Scientist: The target is an FmdB family transcriptional regulator from Thermodesulfobacteriota: MPIYEFCCKKCGYVFETIQRITDPIPSCPVCGGEVKRLVSMVSFKISDDAAIRRVEKRFKDYLRWGKYKDAAKFADKAAQYLKHDKIKKMQESVQKKQS

The starting antibody Fv is: VH: QVQLQQSGSEMARPGASVKLPCKASGDILDDDEIHWVKQRHGHGPEWIGNIDLDYGRANYAEKFKNKVTLTVDRSSRTVYMHLSRLTSEDSAVYYCTRADIDEGLDYWGQGTSLTVSS VL: DILMTQTPLSLPVSLGDQASISCRSSQNLENLLGEIYLEWYLQRPGQSPKLLIYKASNRFSGVPDRFSGSGSGTDFTLKISRVEAEDLGIYYCFQSLKYPLTFGGGTKLEIK

Where does it sit?

Colleague: On a mostly helical, basic surface. Heavy-chain carboxylates meet the target's R53, R54, K57 and R64, while the light chain covers L63, W65 and Y68. Every structure and binding effect here is computed, not measured. Numbering runs sequentially along each chain; antibody residues are marked heavy or light, and unmarked ones are the target's. The template is the best design so far.

Scientist: Heavy D54 pairs with R54, heavy R57 with D61, and heavy D102 is free. Light L32 nestles among L63, Y68, S93, V94 and K97. Does heavy D54Y/R57N/D102L with light L32F weaken binding?

Colleague: Yes, predicted binding falls sharply, and no reliable pose emerges. Lost salt bridges or an oversized ring in the leucine's niche could be responsible.

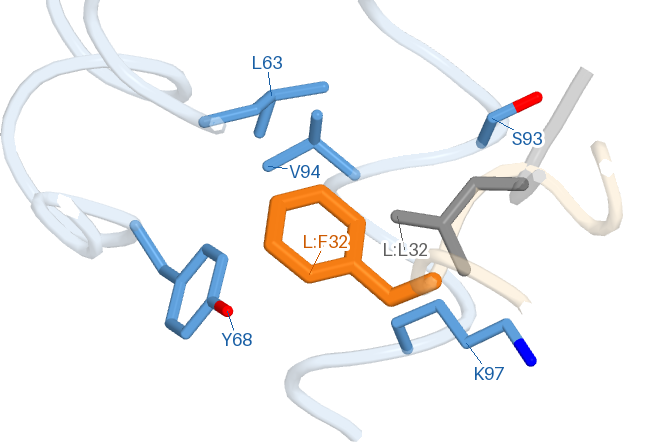
Light L32F beside the target's L63, Y68 and V94, with the old side chain gray, the new orange and the target blue. In every panel, a dashed line is a polar contact in that particular model; the discussion ignores those that don't recur across predictions.

Scientist: Light K98 grazes R64 and Y68, and heavy L105 is free. Does heavy D54G/D102N/L105M with light K98L make the antibody stickier?

Colleague: No, it's predicted to be about equally sticky. Light L98 rests against R64. The salt bridge to R54 goes, but heavy Y55 settles there, perhaps compensating.

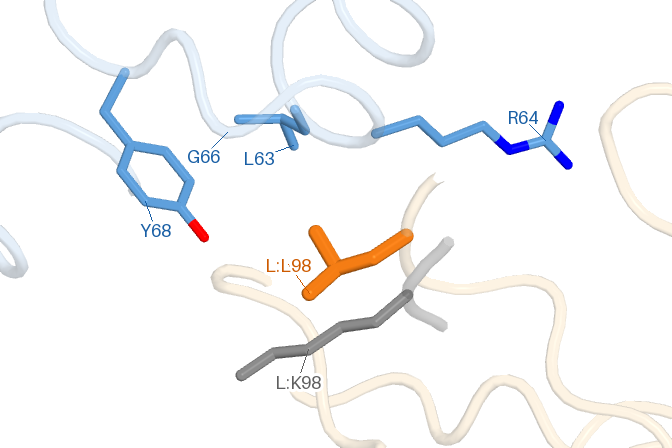
Light K98L with the target's L63, R64, G66 and Y68.

Scientist: Light Y99 lies against D61, R64 and W65, hydrogen-bonding to D61 and R64's backbone. Heavy D32 brushes K57, heavy Y55 brushes E16 and R54, and heavy G56 is free. Should heavy D32S/Y55I/G56P with light Y99S be avoided?

Colleague: Yes, modelled binding drops and the pose becomes uncertain. Serine probably cannot replace the ring's packing, though proline might also distort heavy CDR2.

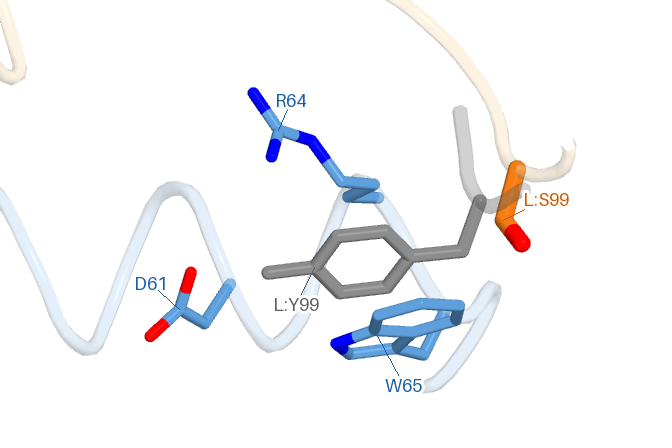
Light Y99S with the target's D61, R64 and W65.

Scientist: Light Y37 leans on K60. Summarise the consequence of light Y37V/Y99R.

Colleague: Reduced predicted binding, without a dependable pose. Two aromatic contacts are removed, and the arginine may be repelled by R64.

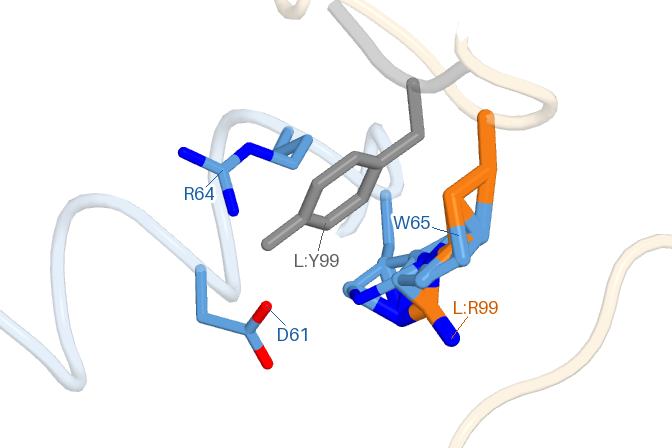
Light Y99R with the target's D61, R64 and W65.

Scientist: Heavy N59 hydrogen-bonds to D61 and W65, and heavy L29 skims R53. I'm tempted to drop heavy L29I/R57L/N59S with light K98R. Would I miss a better binder?

Colleague: No, drop it; computed binding declines. Light R98 bonds to Y68 and heavy L57 reaches V14, but heavy S59 only skims W65. Losing both heavy-chain links to D61 may outweigh the gains.

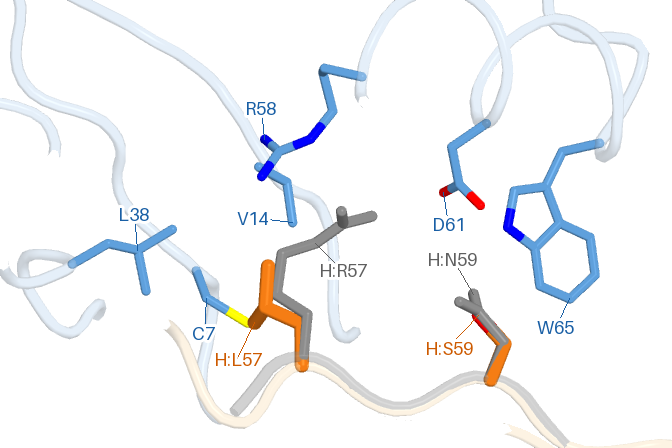
Heavy R57L/N59S near the target's V14, D61 and W65, with the old binder laid onto the new pose.

Scientist: Light E35 has no steady partner, unlike the well-packed light L32. How does heavy Y55R with light L32Q/E35Q/K98D look?

Colleague: Poor; predicted binding deteriorates greatly, with no trustworthy pose. Glutamine may suit the leucine's greasy niche badly, though three other mutations accompany it.

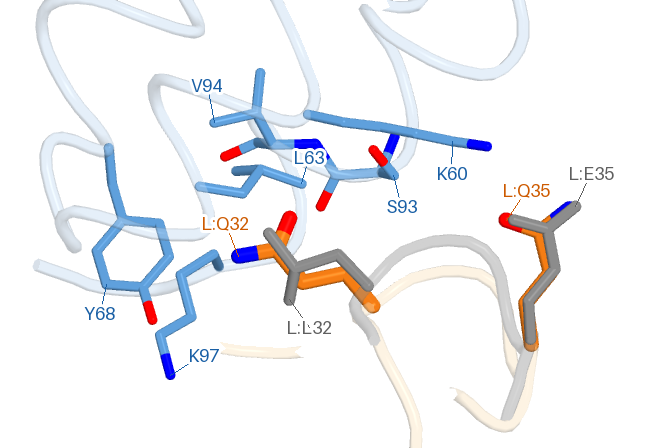
Light L32Q/E35Q near the target's K60, L63 and Y68, with the variant laid onto the earlier pose.

Scientist: Heavy D52 forms a salt bridge with K57. Does heavy D52I/Y55D/G56Y with light E35H weaken binding?

Colleague: No, modelled binding looks unaffected. Heavy I52 packs against K57, heavy D55 pairs with R58, and heavy Y56 covers Y13 through E16. These may offset the lost bridge.

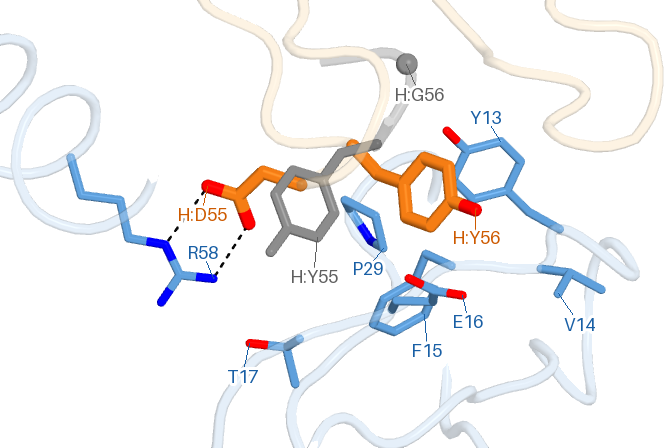
Heavy Y55D/G56Y with the target's Y13 through E16 and R58.

Scientist: Heavy N50 just reaches R64, and light L33 rests on K89. Is heavy N50G with light L33F/Y99R stickier?

Colleague: No, far less sticky in the prediction, with no settled pose. It fares worse than the earlier light Y99R variant, so the accompanying mutations probably matter too.

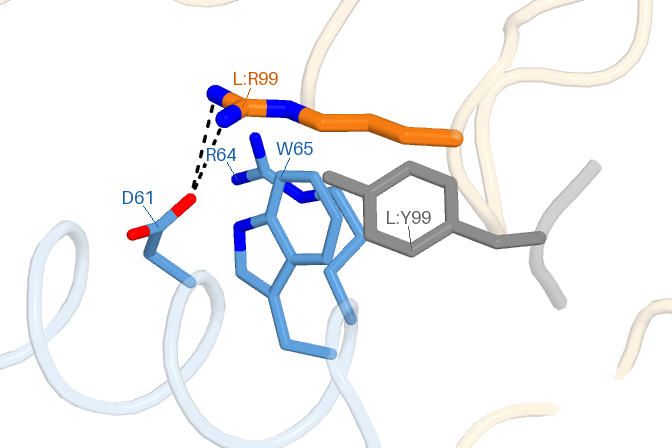
Light Y99R beside the target's D61, R64 and W65.

Scientist: Light L97 has only a glancing contact with R64. Should heavy Y55I/R57W with light L97M/Y99K be avoided?

Colleague: Yes, expected binding drops steeply and the pose is unresolved. Losing light Y99 is again a suspect, although it never changes alone.

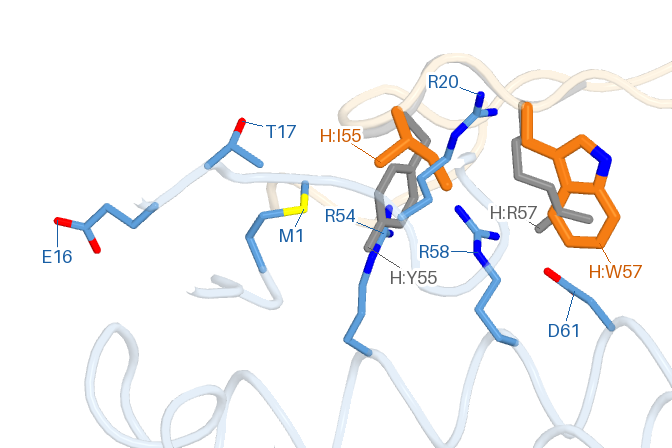
Heavy Y55I/R57W with the target's E16, R54, R58 and D61.

Scientist: Heavy R57 pairs with D61 but sits near the like-charged R58, and light L101 is free. Summarise heavy R57Q with light L97F/K98R/L101F.

Colleague: Enhanced predicted binding, so this becomes the template. Heavy Q57 hydrogen-bonds to Y13, light R98 bonds to Y68 and L63's backbone, and light F101 packs against R64. Light F97 adds little contact. Relieved repulsion and fuller packing around R64 plausibly share the credit.

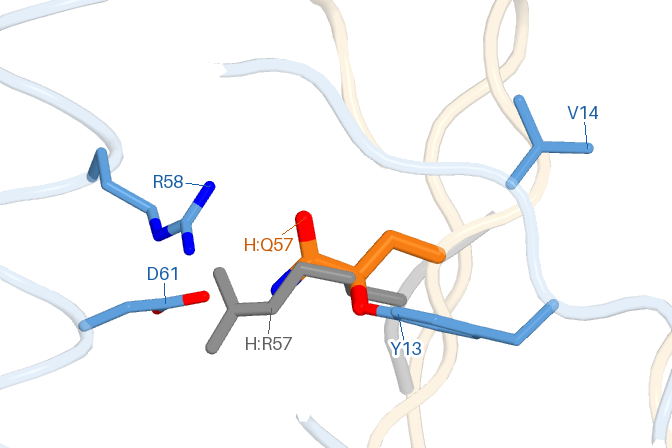
Heavy R57Q with the target's Y13, V14, R58 and D61.

Scientist: Heavy L29, heavy D32 and light F97 only brush the target. If I skip heavy L29Y/D32Y with light F97Y, do I miss a better binder?

Colleague: No, it's predicted to bind about the same. Neither new heavy tyrosine finds a partner, and light Y97 merely grazes R64 and Y68, which may explain the indifference.

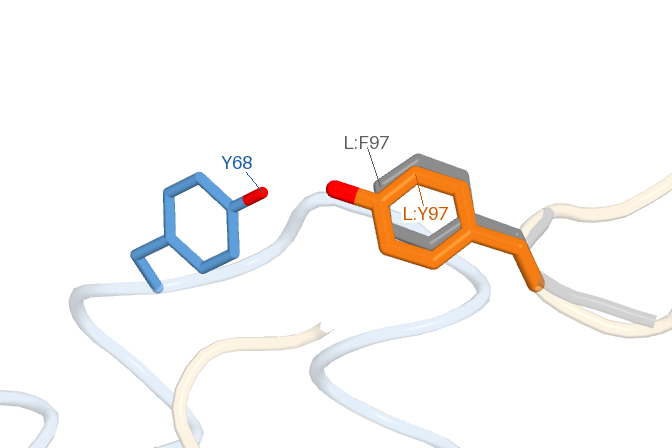
Light F97Y beside the target's Y68.

Scientist: Light R98 and light Y99 together grip the stretch around R64. How does heavy L29I with light R98K/Y99D look?

Colleague: Poor; computed binding is much worse, with no credible pose. Aspartate loses the ring and may repel D61, while lysine offers fewer hydrogen bonds than arginine.

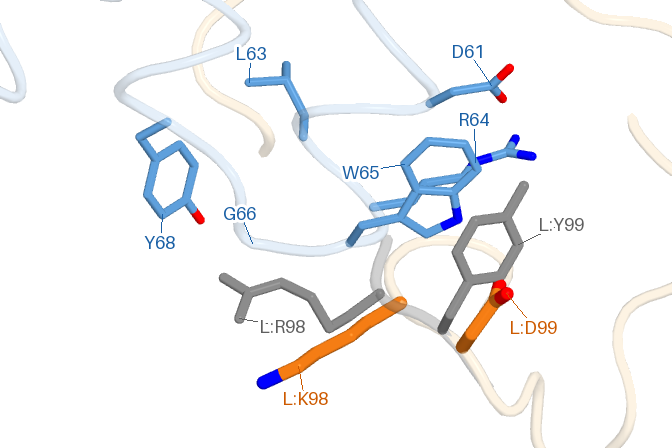
Light R98K/Y99D with the target's D61, R64, W65 and Y68.

Scientist: Heavy I101 packs against E56 and K57, and heavy Q57 against Y13. Does heavy D32W/Q57I/I101Y with light R98I weaken binding?

Colleague: No, predicted binding barely moves. Heavy Y101 bonds to E56 and reaches K60 and R64, while heavy I57 meets W65. That may balance the hydrogen bonds lost with light R98.

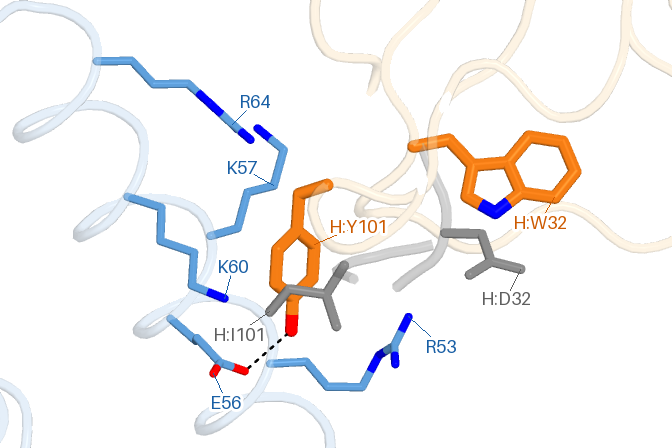
Heavy D32W/I101Y with the target's R53, E56, K57, K60 and R64.

Scientist: Light Y37 now hydrogen-bonds to K60. Is light Y37K/R98N stickier?

Colleague: No, about equally sticky in the model. Both positions lose their hydrogen bonds, but light L33 settles against K60 and L63, perhaps making up for them. Light R98 appears replaceable.

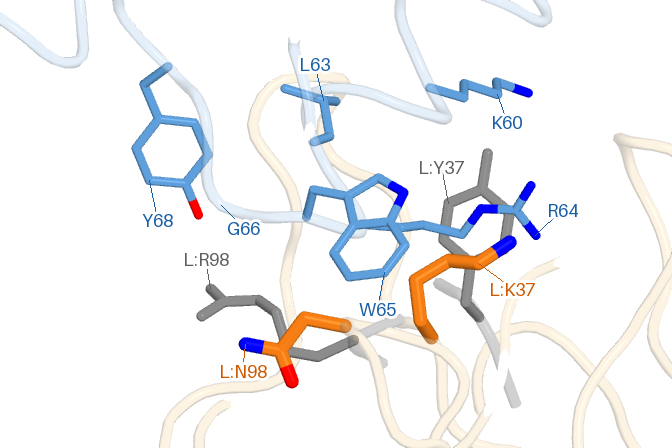
Light Y37K/R98N with the target's K60, L63, R64 and Y68.

Scientist: Next to heavy I101, heavy D102 now pairs with K60 but lies near the acidic E56. Should heavy I101L/D102Y be avoided?

Colleague: No, it boosts predicted binding and becomes the template. Heavy L101 spans R53, E56 and K57, and its backbone bonds to K60. Heavy Y102 packs against R53 and E56 and hydrogen-bonds to E56 and K86. Trading repulsion for packing and hydrogen bonds probably helps.

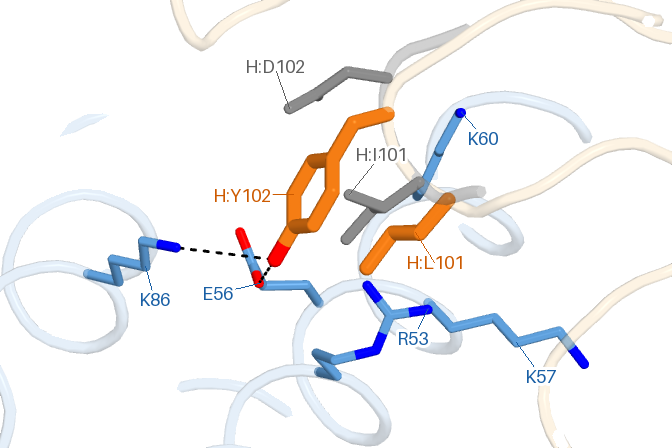
Heavy I101L/D102Y with the target's R53, E56, K57, K60 and K86.

Scientist: Heavy A58 and heavy E103 are free, and light Y37 rests on K60. Summarise heavy A58T/E103L with light Y37Q.

Colleague: Enhanced binding is predicted, and all three carry forward. Light Q37 bonds to R64, which loses its bridge to heavy E33, while light E35 and light L33 engage K60. The smaller glutamine may allow this rearrangement; contacts reveal no role for the heavy mutations.

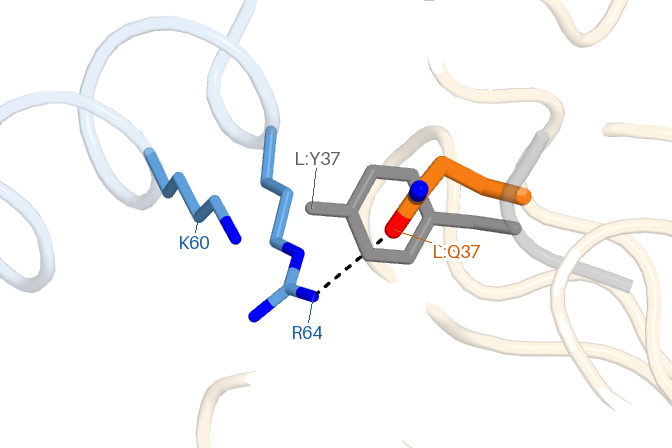
Light Y37Q with the target's K60 and R64.

Scientist: Heavy D32 now pairs with R53 and heavy Y55 touches K10, while heavy L101 and heavy Y102 cover E56. Would discarding heavy D32G/Y55Q/L101A/Y102F cost me a better binder?

Colleague: No, modelled binding declines. Heavy A101 keeps only its backbone bond, heavy F102 lacks the hydroxyl for E56 and K86, and the R53 bridge and K10 contact go. Any of these could contribute.

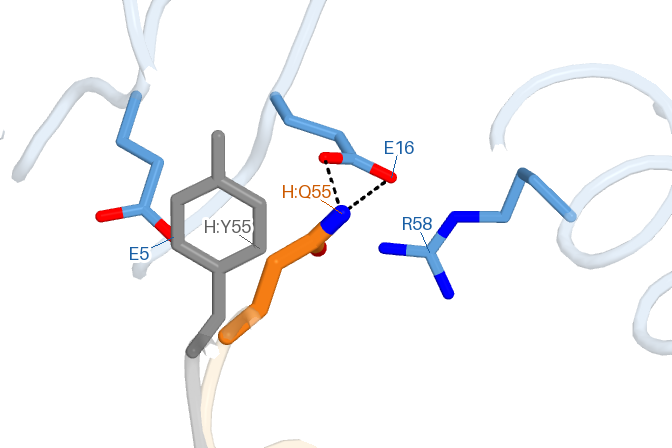
Heavy Y55Q near the target's E5, E16 and R58, with the old binder laid onto the new pose.

Scientist: Which design comes out best?

Colleague: Heavy R57Q/A58T/I101L/D102Y/E103L with light Y37Q/L97F/K98R/L101F. Its predicted binding is far better than the start's, with moderate confidence in the interface.

Its sequence is: VH: QVQLQQSGSEMARPGASVKLPCKASGDILDDDEIHWVKQRHGHGPEWIGNIDLDYGQTNYAEKFKNKVTLTVDRSSRTVYMHLSRLTSEDSAVYYCTRADLYLGLDYWGQGTSLTVSS VL: DILMTQTPLSLPVSLGDQASISCRSSQNLENLLGEIQLEWYLQRPGQSPKLLIYKASNRFSGVPDRFSGSGSGTDFTLKISRVEAEDLGIYYCFQSFRYPFTFGGGTKLEIK

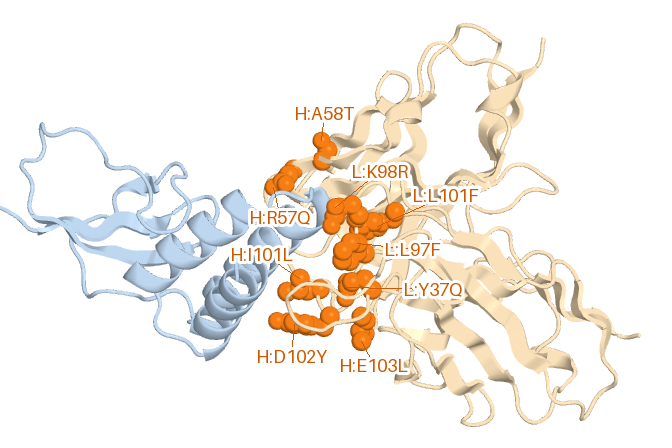
The final complex, with the target pale blue, the binder pale orange and side chains that differ from the start as orange spheres.

Scientist: So what does this target want?

Colleague: The predictions favor acids facing R53, R54, K57 and K60, as at heavy D31, D32, D52 and D54 and light E35, though some of these bridges can be traded for other contacts. Around E56 they favor uncharged bulk with a hydroxyl, as heavy L101 and Y102 provide. Around R64 they favor aromatic packing from light Y99 and F101, with hydrogen bonds from light Q37 and the more replaceable light R98. Heavy N59 supplies a hydrogen bond to W65, and light L32 fills the niche by L63, Y68 and V94.

They argue against placing like charges beside E56 or R58, and most consistently against replacing light Y99 or light L32. Every variant changing either loses its pose, although always alongside other mutations.